The starting design is a 68-residue minibinder that lays two helices against a largely helical site on its target, a MarR-family DNA-binding transcriptional regulator from Treponema.

Target sequence: MKLLQEMATLSQLAVMQKEIFYERLKPVVKKYRMKKSEVILLFLLHLNPSLKTAKEICRISELKRGNVSILVEALTLRGFIRQETVLSDRRSRNLYLTDKANALIEEFEDEMEKMHNDMLAGISKEELELCTGVFKKISENVEKHSSKNKKNKSEEEGNSYNEESD

Starting binder sequence: SESLLEKLFEAFADFFREVNEFEDEFEEEAKREGNPEEGEKKGFFAAELVVLFYADKINELVQELLKQ

This is the structural model for those sequences.
Amino acid sequence: MKLLQEMATLSQLAVMQKEIFYERLKPVVKKYRMKKSEVILLFLLHLNPSLKTAKEICRISELKRGNVSILVEALTLRGFIRQETVLSDRRSRNLYLTDKANALIEEFEDEMEKMHNDMLAGISKEELELCTGVFKKISENVEKHSSKNKKNKSEEEGNSYNEESD
Amino acid sequence: SESLLEKLFEAFADFFREVNEFEDEFEEEAKREGNPEEGEKKGFFAAELVVLFYADKINELVQELLKQ
Repeated sequence: MKLLQEMATLSQLAVMQKEIFYERLKPVVKKYRMKKSEVILLFLLHLNPSLKTAKEICRISELKRGNVSILVEALTLRGFIRQETVLSDRRSRNLYLTDKANALIEEFEDEMEKMHNDMLAGISKEELELCTGVFKKISENVEKHSSKNKKNKSEEEGNSYNEESD
Repeated sequence: SESLLEKLFEAFADFFREVNEFEDEFEEEAKREGNPEEGEKKGFFAAELVVLFYADKINELVQELLKQ
């Protein structure tokens, strides 16, 4: 119960952060007459050059492969992205930002930096490091407990260990 | 509800794993380019995008659990 309430608090903060992110995205979306998802895809390519294929973008963005393909084609047609066939796997295409994307990326990065500074205002570096350390420990416990829980459950099913009810 | 709780824990584990992998990639790139401040900034932006992608999934699971 207590852990669920802490997770609920964290999830609500994440939703609030998402709402602020979208508000900061609006000026760029309007100026360039683009979809939010198109701007986000361009920013993903900017932030992580290792994300070069639609498959990799789908993995991290939770977008369906067909939707990413539509976005990539639209951005290619408008000249923000170019595509190159991967020689070792002709089913895959590497995606590259073009110079046309530079101004958009720079403007959105400026908005992201302002949002970052606003969200962290009044928080010391020491406080942030303590918070990050706590979340890292929680992450480790969640992963360890999940794997251990599945393993223990299959091996000790005959024990009277019981998670019922009320 | 055990299934929902397990799904919620798995979603959190996936979220933290993706954040760590994404940040690790930026950290390595920054070391190669000798620009640690730019790498740290890009890492924060990448973490914010991962939050964006997982926020709805995690919140939906939490809301389903709270209805029970």

On the binder's first helix, L8, F9 and F12 gather around target M7, while F16 rests on target F135. On the second, F45, L49, L52 and F53 cover a hydrophobic patch that includes target F21, I40, F43 and L44, and D56 forms a salt bridge with target K18. All structures and outcomes here are computed predictions, and none comes from an experiment. Each round alters the parent sequence, meaning the best design so far.

What does L52A+N59H do, given that binder L52 touches target K18, F21, Y22 and I40, and binder N59 touches target V15?

The modelled interface improves, and both substitutions enter the parent sequence. A52 keeps only target K18 and F21, while H59 hydrogen-bonds to target S11 and lies against Q12 and V15. The histidine's added contacts may explain the gain, but neither change is tested alone.

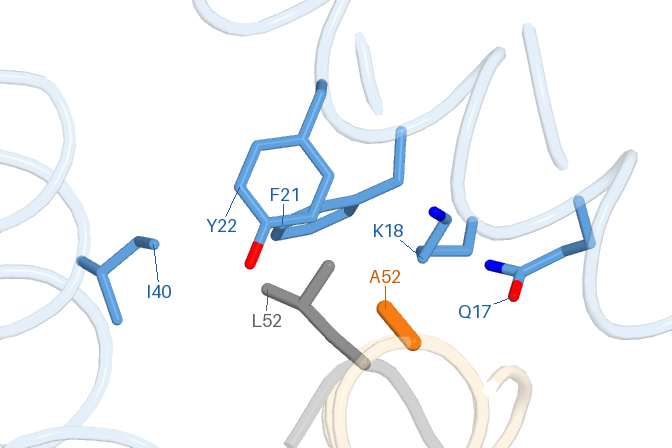
L52A beside target Q17, K18, F21, Y22 and I40, with the old side chain gray, the new one orange and target residues blue. Only one of the repeated predictions is pictured each time, with dashes for its possible hydrogen bonds; the text follows the consensus of the predictions, so the two can differ.

Binder F53 sits against target I40, L44, I60 and S61, and binder A55 against target A14, V15 and K18. How does F53N+A55L fare?

It ranks far lower, with no reliable placement on the target. Lost aromatic packing, crowding at position 55, or both could be responsible.

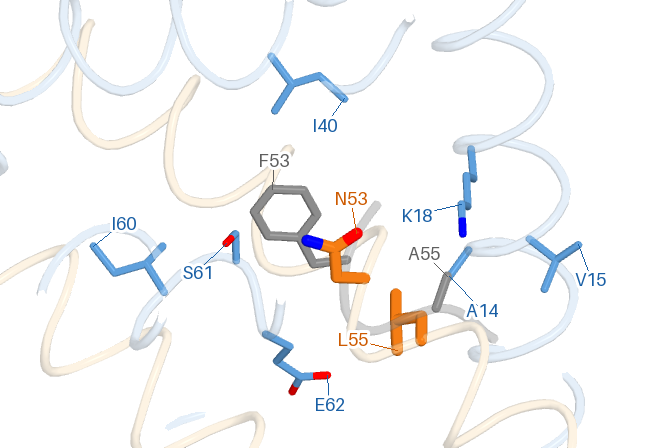
F53N+A55L with target A14, V15, K18, I40, I60, S61 and E62.

What follows from A55M alone, at the same alanine facing target A14, V15 and K18?

The variant is expected to be a weaker binder, and its position on the target is uncertain. The helices probably approach too closely here to accommodate methionine.

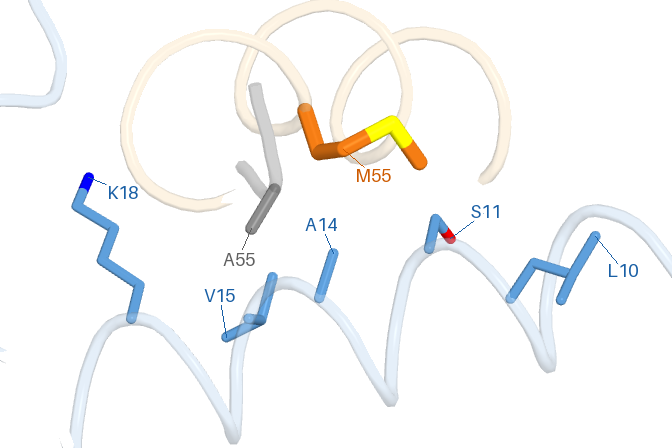
A55M with target L10, S11, A14, V15 and K18.

Near the binder's C-terminus, V62 contacts target M7 and A8, and L65 contacts target L4. Where does V62N+L65F rank?

It ranks below the parent sequence. No dependable bound structure emerges, though a polar asparagine plausibly suits this nonpolar surface less well than valine.

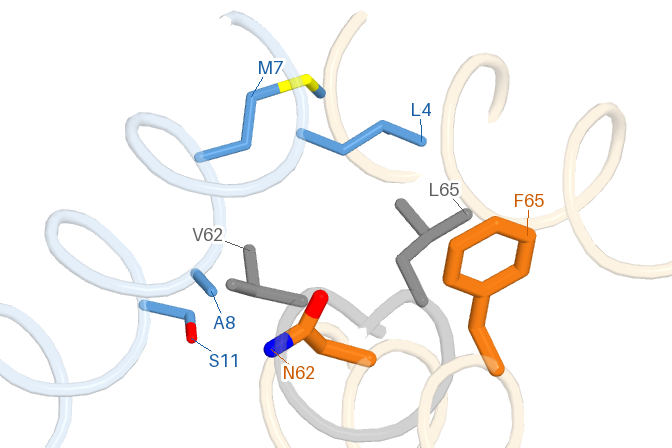
V62N+L65F with target L4, M7, A8 and S11.

Binder K41 only grazes target E113. What is the effect of K41L?

The ranking is essentially unchanged, so the parent sequence stays. L41 reaches target H116, and binder E38 no longer sits close to the like-charged target E109, but these changes apparently count for little.

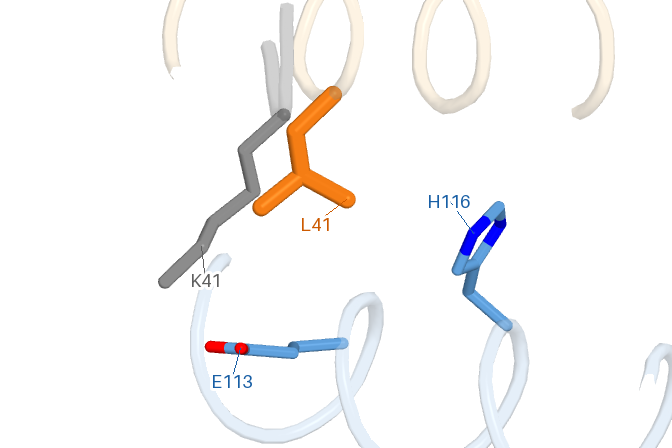
K41L with target E113 and H116.

In the parent sequence, binder F9 leans on target V142 and binder L65 on target L4. How does F9M+L65F compare?

It ranks about level and is not kept. M9 touches target M7 and V142, and F65 still meets target L4. Since phenylalanine is tolerated here, V62N becomes the likelier cause of the drop with V62N+L65F.

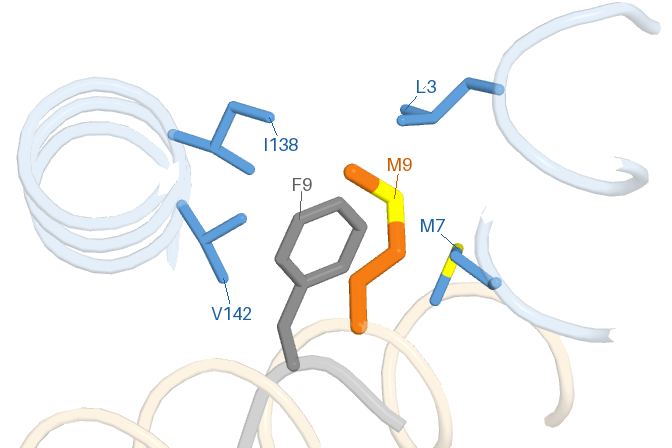
F9M with target L3, M7, I138 and V142.

What happens when V62H replaces the binder valine lying against target M7 and A8?

The modelled interface deteriorates, and the binder cannot be placed with confidence. Together with the asparagine variant, this suggests that position 62 prefers a compact, nonpolar side chain.

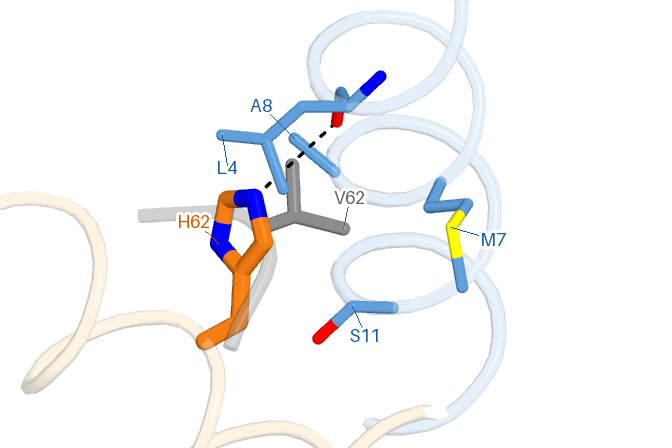
V62H with target L4, M7, A8 and S11.

Binder F16 rests on target F135 and S139, while binder D56 pairs with target K18. What comes of F16N+D56Y?

This design is expected to be a much weaker binder, and it yields no trustworthy bound arrangement. It removes both an aromatic ring and the charge behind a salt bridge, so either loss could matter.

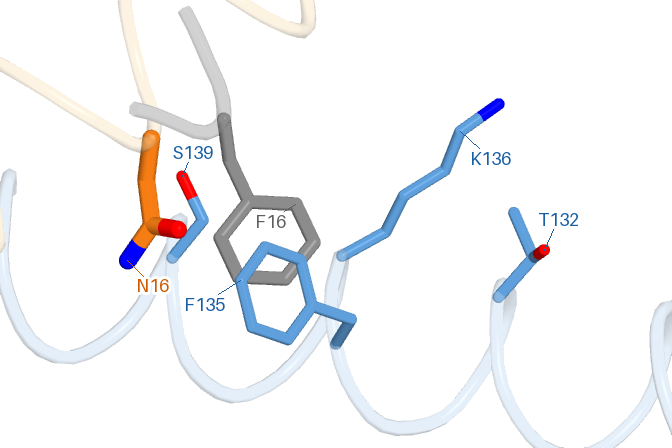
F16N with target T132, F135, K136 and S139.

Binder E18 forms a salt bridge with target R59 and touches I60, and binder A52 meets target K18 and F21. How does the design respond to E18F+A52M?

Its standing hardly moves, and the parent sequence is retained. F18 lies against target R59 and I60 without the charge pair, while M52 regains the contacts with target Y22 and I40 that leucine once made. Position 52 seems to have room for a longer side chain, although gains and losses may cancel in this round.

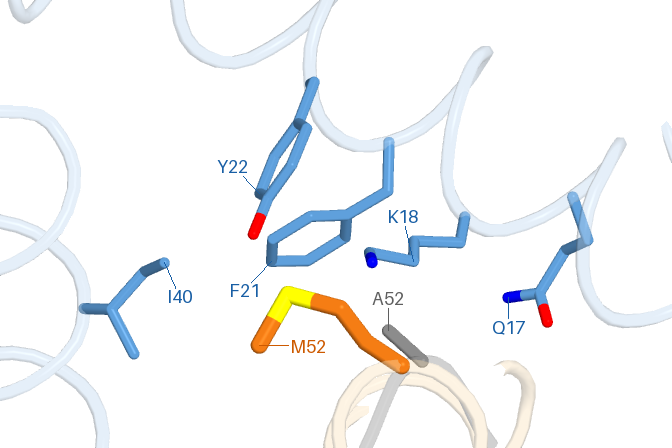
A52M with target Q17, K18, F21, Y22 and I40.

What does L49Q+I58L bring, when binder L49 nestles against target F21 and L44 and binder I58 just brushes target S11?

The design ranks far lower and has no convincing docked structure. Putting a polar amide into the hydrophobic patch is the more plausible cause, though a contribution from I58L cannot be excluded.

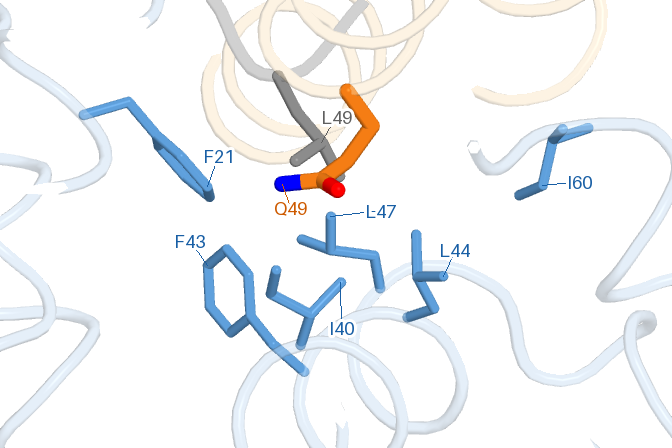
L49Q with target F21, I40, F43, L44, L47 and I60.

How does F9L fare, exchanging the binder ring that touches target V142?

It makes no appreciable difference and is not adopted. L9 scarcely reaches target V142, so, as the methionine variant also suggests, this position does not seem to require a ring.

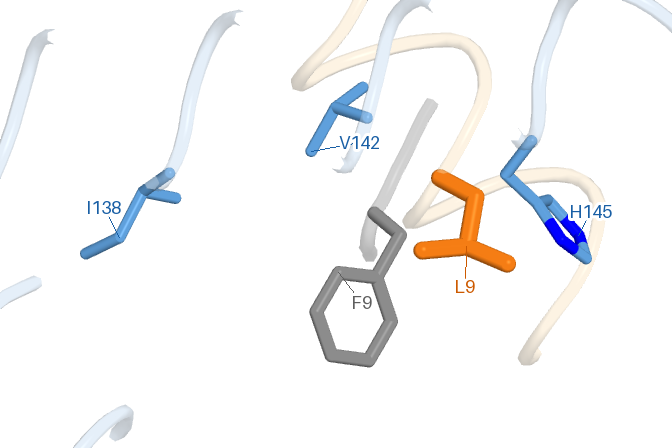
F9L with target I138, V142 and H145.

Binder F22 contacts target N48, L51 and I60, and binder A55 faces target A14, V15 and K18. What is the result of F22M+A55V?

The modelled interface deteriorates. M22 loses target L51, and although V55 keeps alanine's partners, nearby binder V51 loses target A14 and Q17. Branched valine may push the helices apart, but its effect cannot be separated from that of F22M.

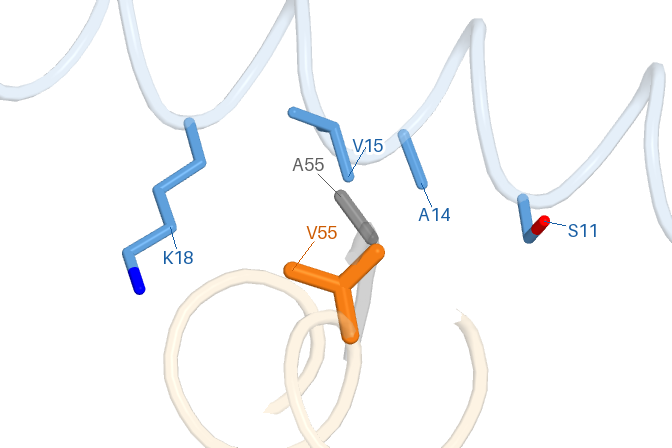
A55V with target S11, A14, V15 and K18.

Binder Y54 has no consistent contact with the target. What does Y54K do?

The design ranks far higher, and Y54K joins the parent sequence. K54 forms a salt bridge with E62 in a target loop, and target R59 switches its salt bridge from binder E18 to E25. The likely reason for the gain is that a previously idle position now complements a target charge.

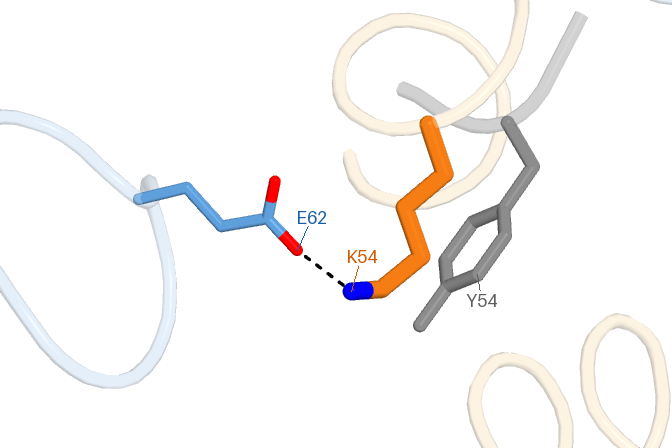
Y54K with target E62.

Binder E6 hydrogen-bonds to the backbone of target S147, and binder F44 lies on target H116. How does E6W+F44R compare?

It is expected to be a stronger binder, and both substitutions are carried forward. W6 spreads over target N141, V142 and H145, while R44 keeps target H116 and adds a salt bridge with E113. Broader packing and charge pairing may both help, but this round isolates neither.

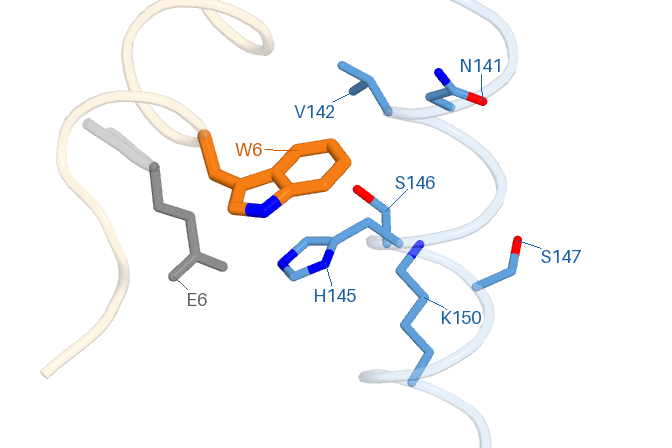
E6W with target N141, V142, H145, S146, S147 and K150.

Binder K7 makes no lasting contact with the target. What follows from K7Q?

The ranking holds steady, and the parent sequence is unchanged. Q7 finds no regular partner either, which probably explains the neutral result.

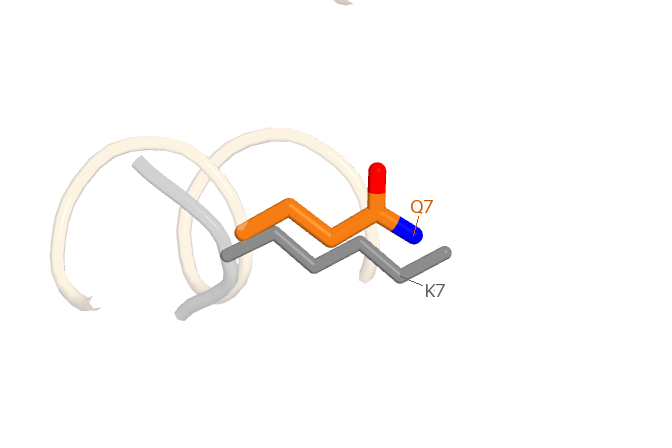
K7Q, with no target residue near enough to be drawn.

Binder A55 still sits against target A14, V15 and K18. How does A55M fare in the current parent sequence?

The modelled interface deteriorates sharply. M55 touches target S11 and A14 but loses V15 and K18, and the binder's first helix gives up contacts with target L3, I138 and N141. Extra bulk probably shifts the binder, which fits the lower rank of every variant that enlarges position 55.

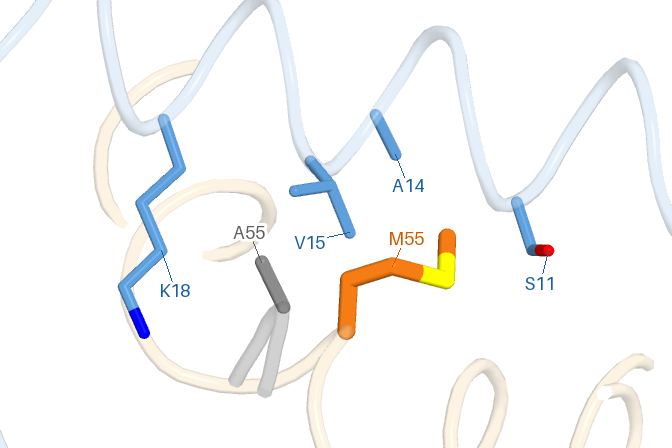
A55M with target S11, A14, V15 and K18.

The best design overall carries E6W+F44R+L52A+Y54K+N59H. It ranks far higher than the starting design, and its interface is predicted with confidence.

Final binder sequence: SESLLWKLFEAFADFFREVNEFEDEFEEEAKREGNPEEGEKKGRFAAELVVAFKADKIHELVQELLKQ

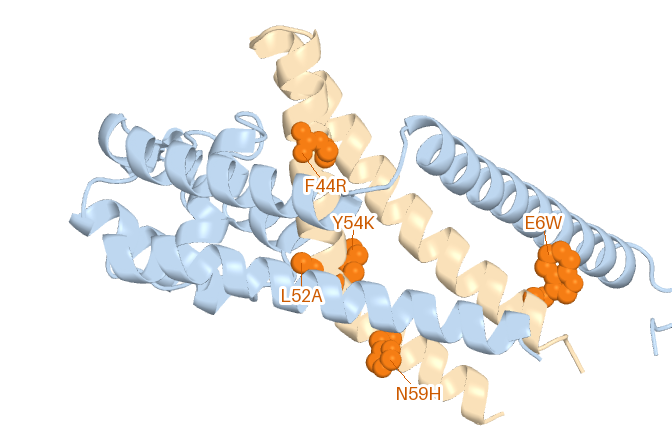
The final complex, with the target pale blue, the binder pale orange and side chains that differ from the start as orange spheres.

Against this target, the predictions favor a hydrophobic center flanked by complementary charges. Binder F26, F45, L49 and F53 cover the patch around target F21, I40, F43, L47 and I60, while binder F16 meets target F135. The best-supported gain is lysine at binder position 54, opposite target E62. Binder D56 and R44 pair with target K18 and E113 respectively, and a broad ring at binder position 6 and a hydrogen-bonding histidine at 59 also feature, although the evidence for these four comes only from paired substitutions.

The predictions also favor keeping alanine at binder position 55 and a compact nonpolar residue at 62, whereas positions 9, 52 and 65 appear to accept different hydrophobic side chains. They argue against bulk at 55, polar residues at 62 and, less certainly, polar replacements for binder F16, L49 or F53.